# Refining a nanobody against the PLEKHA1 PH domain

The target is the PH domain of human pleckstrin homology domain-containing family A member 1 (PLEKHA1): QNRICGFLDIEENENSGKFLRRYFILDTREDSFVWYMDNPQNLPSGSSRVGAIKLTYISKVSDATKLRPKAEFCFVMNAGMRKYFLQANDQQDLVEWVNVLNKAIK

The starting binder is a nanobody: EVQLVESGGGLVQPGGSLRLSCAASGFTFSSYAMSWVRQAPGKGLEWIGRISSGGMIIYNPSLESLVTISRDNSKNTLYLQMNSLRAEDTATYYCARAASDFSEGVDGLDYWGQGTTVTVSS

Here is the predicted structure of the unmutated complex.
């Protein structure tokens, strides 16, 4: 039932190789993984989310360090026909993000 | 020696806001997860949330709409922003260091500050 938050870097354009820093919110009550330009508390009221994925659309989350060796602490979400690559801020956060996302999509 | 010193507590009216700080010394702050915990008078410890060394935050679900945890590793400081405070938020608020990044709740907290008292009253 936890709300889990933090900055991650995301490859927003598939296969672009460019990772952008976004503030992610995993909300198991809303069945959602959404991201913003910054912590929403620092954004003007009504600011648009940059992106969102319903958890039921995510089939797998896994360590992607071997798939993207130049991207430190990288993991991948399989969502329909698309893969989203993200970078955590250190190895411990990589492990934890993968674990909490996999728990949330069950 | 590990030291954690909380500050910023005091009297505040219902609906008000307060920012607590925790100054850390005696260890490499940037390498440790940190937690906030509170204890209302006559009650047990209530874990508020944890921020990992890398900035990943997990909140107690019952408090997640009321609080924001952050850290500034360049200042060795942990923060708790509290908004829309209610009388039931009256408590002593503690900063604590997690023994590992995977610690959740109060059981894995190895060093504690002395606490700062927040009183929410009309």
């Amino acid at each position: 039932q936890n709300r889990i938050c933090g900055f991650l870097d995301i490859e927003e354009n598939e296969n672009s190789g460019k990772f952008l820093r976004r503030y992610f919110i995993l909300d198991t009550r809303e069945d959602s993984f959404v991201w913003y330009m910054d912590n929403p508390q620092n954004l003007p009221s009504g600011s648009s989310r940059v992106g969102a994925i319903k958890l039921t659309y995510i089939s797998k989350v896994s360590d992607a360090t071997k798939l993207r060796p130049k991207a430190e602490f990288c993991f991948v979400m399989n969502a329909g026909m698309r893969k989203y690559f993200l970078q955590a801020n250190d190895q411990q956060d990589l492990v934890e993000w993968v674990n909490v996302l996999n728990k949330a999509i069950k | 020696e590990v030291q954690l010193v909380e500050s910023g507590g005091g009297l505040v009216q219902p609906g008000g806001s307060l920012r607590l700080s925790c100054a850390a010394s005696g260890f490499t702050f940037s390498s440790y997860a940190m937690s906030w915990v509170r204890q209302a008078p006559g009650k047990g410890l209530e874990w508020i949330g944890r921020i990992s060394s890398g900035g990943m935050i997990i909140y107690n679900p019952s408090l997640e709409s009321l609080v924001t945890i952050s850290r500034d590793n360049s200042k060795n400081t942990l923060y708790l922003q509290m908004n829309s405070l209610r009388a039931e938020d009256t408590a002593t608020y503690y900063c604590a260091r997690a023994a590992s990044d995977f610690s959740e709740g109060v059981d894995g907290l190895d060093y504690w500050g002395q606490g700062t008292t927040v009183t929410v009253s009309s």

The site combines the target's N-terminal stretch and strand, Gln1 to Gly6, with a helical face running from Gln92 to Lys103. The loop residues Asn89 and Asp90 lead into that helix, and Arg29 and Gln41 complete the site. Residues are numbered sequentially along each chain, not by an antibody scheme.

The nanobody's CDR2 spans both parts. Its Ile57 and Tyr59 pair backbone to backbone with target Cys5 and Arg3, while its Met56 nestles between strand and helix. CDR3 lies beside the helix, and framework residues reach the target's N-terminus, Arg29 and Gln41.

All structures and changes in binding described here are computed predictions, not experimental observations. Each round mutates the parent sequence, meaning the best design up to that point.

## Round 1: I57R+Y59L

The CDR2 pair I57R+Y59L is predicted to be harmless but brings no gain, so the parent sequence stays. Arg57 and Leu59 keep the backbone hydrogen bonds to target Cys5 and Arg3, and Arg57 also rests against Cys5, while some contacts elsewhere come and go. Main-chain pairing does not require a particular side chain, which probably explains the tolerance.

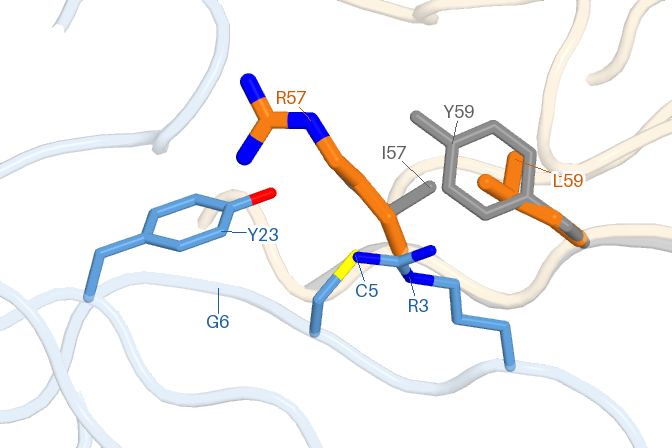
I57R+Y59L near target Arg3, Cys5, Gly6 and Tyr23, with old side chains in gray, new ones in orange and target residues in blue. Dashes in these pictures mark polar contacts in a single prediction; the text goes by what most predictions agree on, which may be fewer bonds.

## Round 2: G54P+I57M

With G54P+I57M, predicted binding is far weaker, and both CDR2 mutations are dropped. In the parent sequence, the backbone of Gly54 hydrogen-bonds to target Asn89 and that of Ile57 to Cys5; the mutant cannot be placed reliably on the target. Proline, which restricts the backbone and lacks an amide hydrogen, is the likelier culprit, since position 57 has already accepted arginine. This round does not separate the two, however.

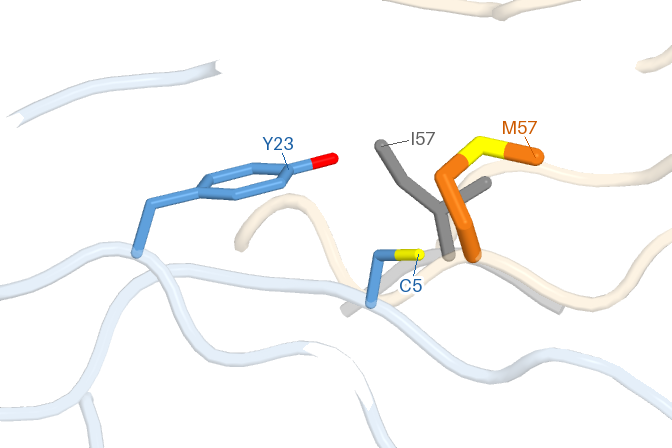
I57M beside target Cys5 and Tyr23.

## Round 3: M56Y+F102K

The predicted effect of M56Y+F102K is strongly negative, and the pair is discarded. Before the change, Met56 in CDR2 sits among target Ile4, Glu96, Trp97 and Val100, and Phe102 in CDR3 lies against Gln92 and Glu96. Afterwards, no dependable binding mode emerges. A rigid tyrosine ring may not fit where flexible methionine does, though the lysine could also contribute.

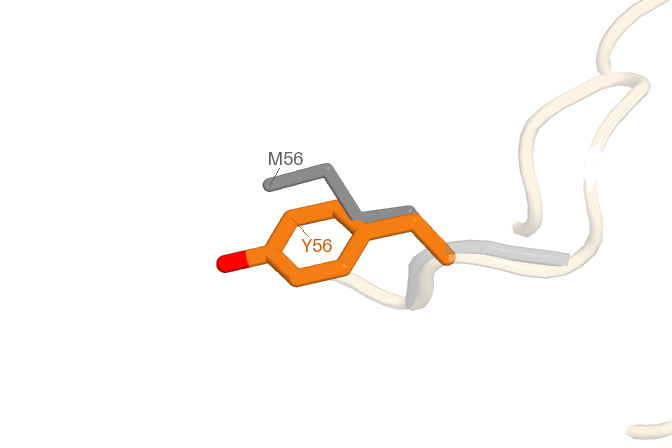
M56Y, with the old binder superimposed on the new pose.

## Round 4: I58M+E104N

I58M+E104N leaves predicted binding about the same and is not carried forward. In CDR2, Ile58 contacts target Asn2 and Ile4, whereas Met58 contacts Ile4 and Glu96. In CDR3, Asn104 removes a negative charge from near target Glu96 but finds no lasting partner. Binder Arg50 meanwhile loses its salt bridge to Glu96, so gains and losses may cancel.

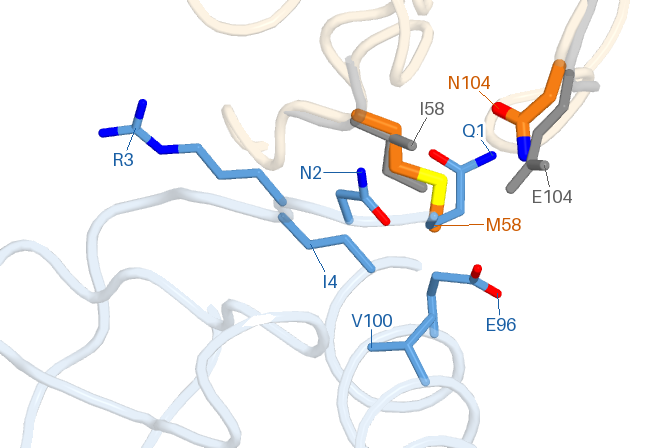
I58M+E104N with target Gln1 to Ile4, Glu96 and Val100.

## Round 5: S52G+F102E

S52G+F102E is predicted to be helpful, and this design becomes the parent sequence. In CDR2, Ser52 had a hydrogen bond to target Asp93, while Gly52 only grazes Glu96. Glu102 gives up phenylalanine's packing against target Gln92 and Glu96 without a stable replacement. These lost contacts do not explain the improvement. Binder Asp101 is no longer near the like-charged target Asp93, which may help, but neither mutation can be credited from this round alone.

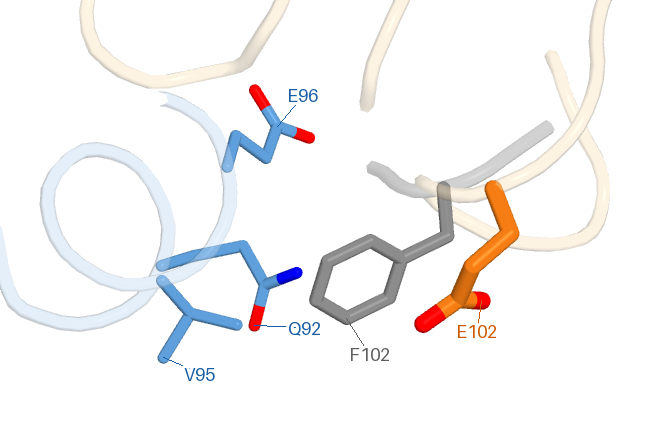
F102E beside target Gln92, Val95 and Glu96.

## Round 6: G54N

G54N is predicted to be very harmful, so the parent sequence is retained. Glycine's backbone hydrogen-bonds to target Asn89, but with asparagine the nanobody has no trustworthy placement. Here position 54 is changed alone, and the result suggests that this part of CDR2 needs glycine's small size or backbone freedom.

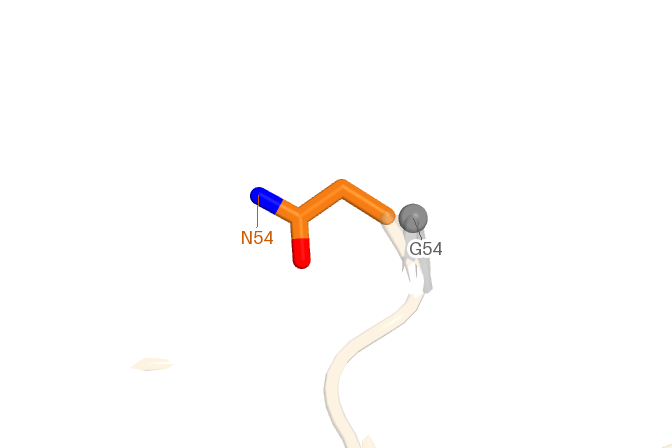
G54N, with the old binder overlaid on the new pose.

## Round 7: G54D

Predicted binding is much weaker with G54D, and Gly54 stays. Again there is no reliable complex in which to look for the bond to target Asn89. Repulsion from target Asp90 is conceivable, but neutral asparagine also fares badly, so a constraint on space or backbone shape better fits all the variants.

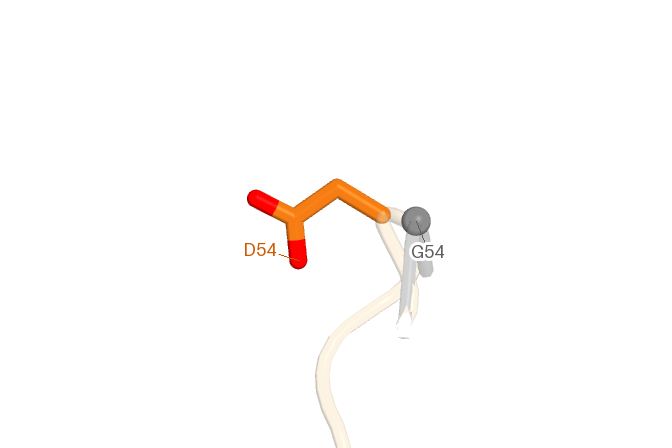
G54D, with the old binder laid over the new pose.

## Round 8: M56I

M56I has a large negative predicted effect and is set aside. Methionine's packing among target Ile4, Glu96, Trp97 and Val100 gives way to an uncertain pose. Isoleucine is also hydrophobic and similar in size, but it branches close to the backbone and has less reach. The patch therefore seems to select for shape as well as hydrophobicity.

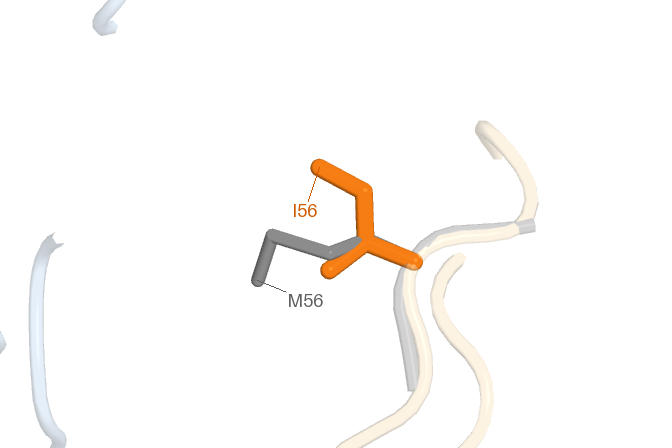
M56I, with the old binder aligned to the new pose.

## Round 9: G52T

For G52T, predicted binding is far weaker, and the parent sequence is unchanged. Like glycine, Thr52 only brushes target Glu96. The losses appear among its binder neighbours: the Arg50 salt bridge to Glu96, the Ser53 hydrogen bond to Asp90 and the packing of Met56 against Val100. A side chain at position 52 may shift the way CDR2 sits.

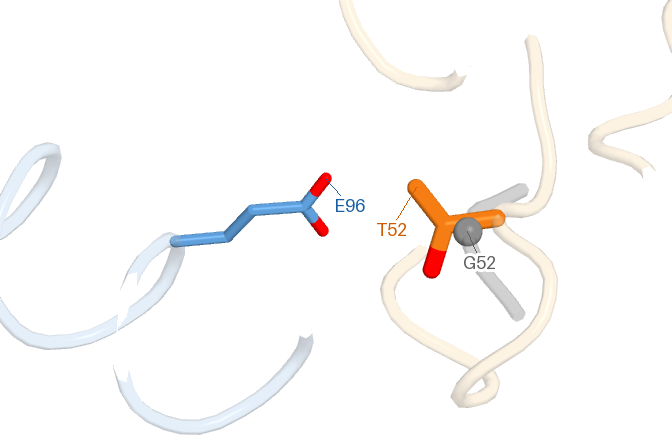
G52T next to target Glu96.

## Round 10: G52S

The reversion G52S is predicted to be strongly harmful, so glycine remains. Ser52 regains its hydrogen bond to target Asp93, and binder Ile57 picks up contact with Cys5, yet Ser53 loses its bond to target Asp90, as it does with threonine. This isolates Gly52 as important, at least alongside Glu102; the starting design, with Phe102, accommodates both serines' bonds. An added hydrogen bond need not improve a design.

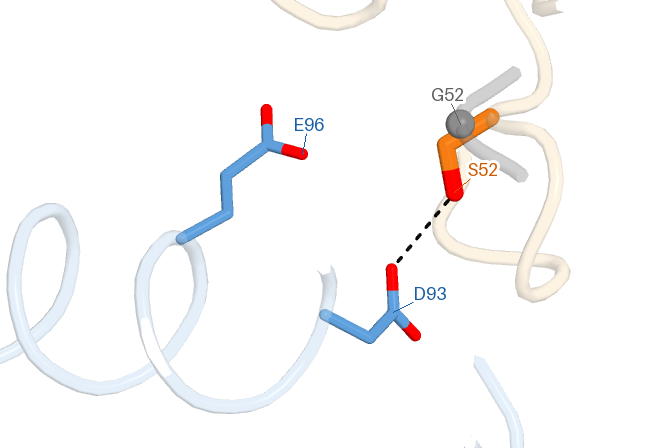
G52S with target Asp93 and Glu96.

## Round 11: I57T+A98V

The predicted effect of I57T+A98V is neutral, and neither mutation is adopted. Thr57 preserves the main-chain bond to target Cys5, again suggesting that the side chain matters little. Position 98 in CDR3 has no persistent target contact as alanine or valine. In the framework, Asn83 replaces Thr68 as the hydrogen-bond partner of target Gln41.

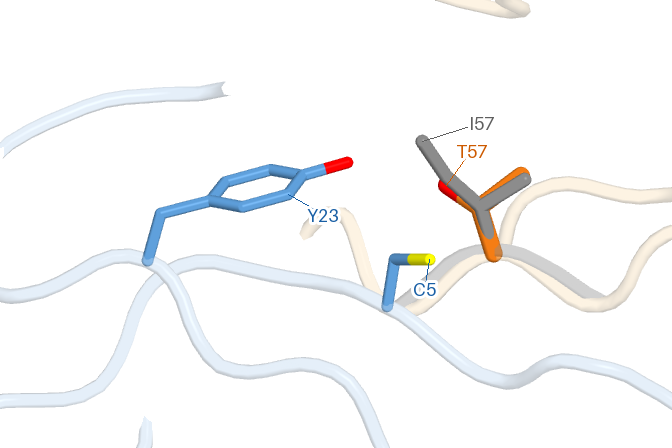
I57T near target Cys5 and Tyr23.

## Round 12: A99G

A99G makes predicted binding slightly stronger and enters the parent sequence. Neither alanine nor glycine at this CDR3 position steadily engages the target, so contacts offer no explanation. Extra flexibility may let the loop settle a little more comfortably.

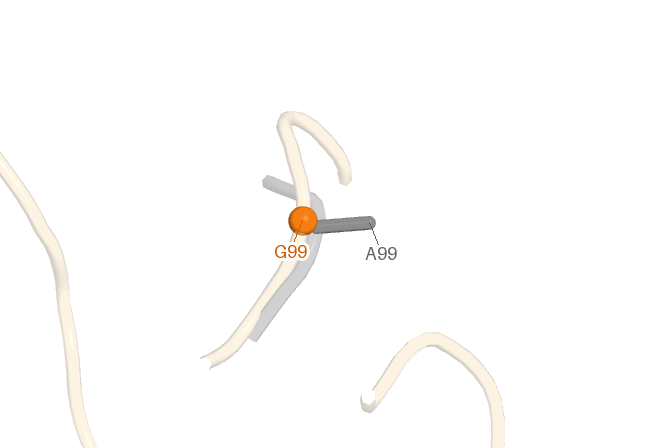
A99G in the binder.

## Round 13: S53T+M56R

S53T+M56R is predicted to be highly harmful and is rejected. In the parent sequence, Ser53 hydrogen-bonds to target Asp90 and Gln92, and Met56 occupies its largely hydrophobic patch; the mutant finds no convincing pose. A charged arginine would plausibly suit that patch poorly, in keeping with the sensitivity of position 56, but threonine's share is unknown.

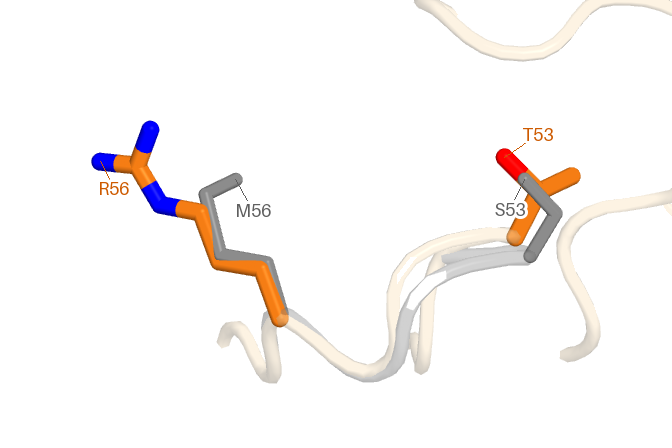
S53T+M56R, with the old binder superimposed on the new pose.

## Round 14: E104T

With E104T, predicted binding is stronger, and the mutation joins the parent sequence. Glu104 has no stable target contact by this stage, and Thr104 only skims target Asn2. The clearer change is at binder Glu102, which now lies against target Asn99 and Val100. The benefit may thus be indirect, with a smaller, uncharged residue letting CDR3 sit better along the helix.

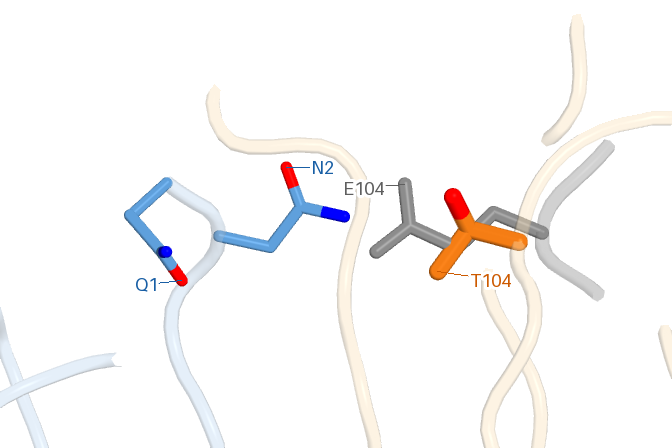
E104T near target Gln1 and Asn2.

## Round 15: I58W+E102N

I58W+E102N has a strongly negative predicted effect, and the parent sequence stands. Trp58 keeps contact with target Ile4 and trades Asn2 for Gln1 and Val100, while neighbouring Tyr59 loses its backbone bond to target Arg3. Asn102 merely grazes target Glu96, giving up glutamate's packing against Asn99 and Val100 and its salt bridge to Lys103. Disturbed strand pairing, lost helix contacts or both could be responsible.

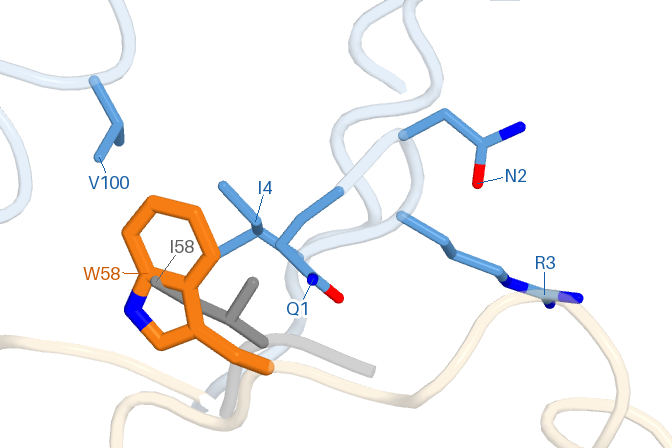
I58W with target Gln1 to Ile4 and Val100.

## Round 16: E102W

Predicted binding is weaker with E102W, so glutamate is kept. Trp102 leans against target Glu96 and Val100, but loses the contact with Asn99 and cannot form the salt bridge to Lys103. Binder Tyr59 and Pro61 also lose their packing against target Cys5 and Asn2. A larger hydrophobic surface apparently does not make up for these losses.

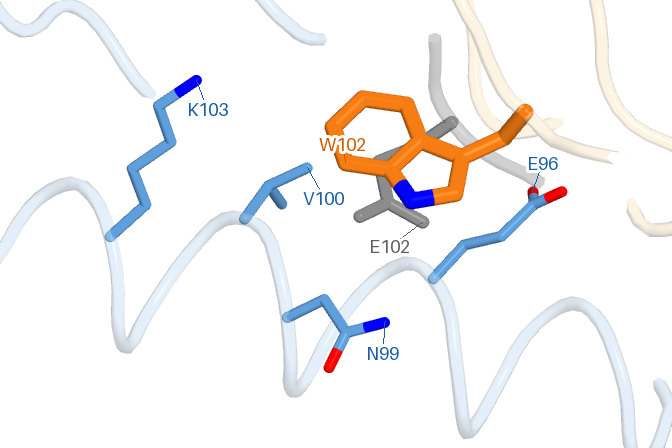
E102W among target Glu96, Asn99, Val100 and Lys103.

## The resulting design and the target's preferences

The best design carries S52G+A99G+F102E+E104T: EVQLVESGGGLVQPGGSLRLSCAASGFTFSSYAMSWVRQAPGKGLEWIGRIGSGGMIIYNPSLESLVTISRDNSKNTLYLQMNSLRAEDTATYYCARAGSDESTGVDGLDYWGQGTTVTVSS

Its predicted binding is far stronger than that of the starting nanobody, and its interface is modelled with confidence.

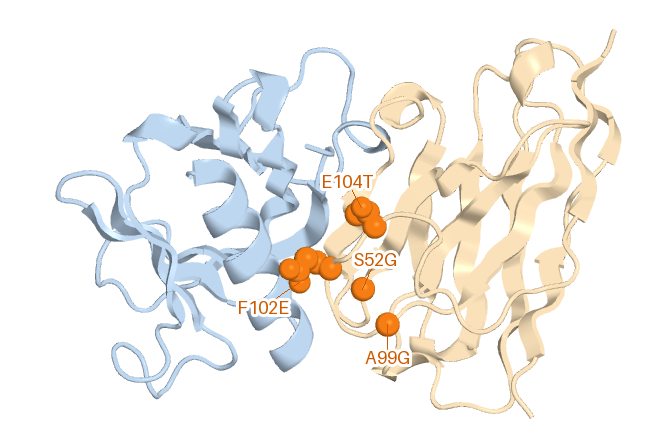
The final complex, with the target in pale blue, the binder in pale orange and side chains that differ from the start as orange spheres.

The predictions favor a binder anchored by CDR2. Its flexible, unbranched Met56 fits among target Ile4, Glu96, Trp97 and Val100, and its backbone at positions 57 and 59 pairs with target Cys5 and Arg3. Side chains at those two positions can vary, while a medium-sized hydrophobic residue suits position 58. Glycine is preferred at 52 and 54, in a loop where Arg50 pairs with target Glu96 and Ser53 with target Asp90.

In CDR3, the predictions favor glutamate at 102 facing target Lys103, threonine over glutamate at 104 and, slightly, glycine at 99. They argue against adding side chains at 52 or 54, replacing Met56, or exchanging the charge at 102 for bulk. Tryptophan at 58 is also suspect, though it appears only in combination.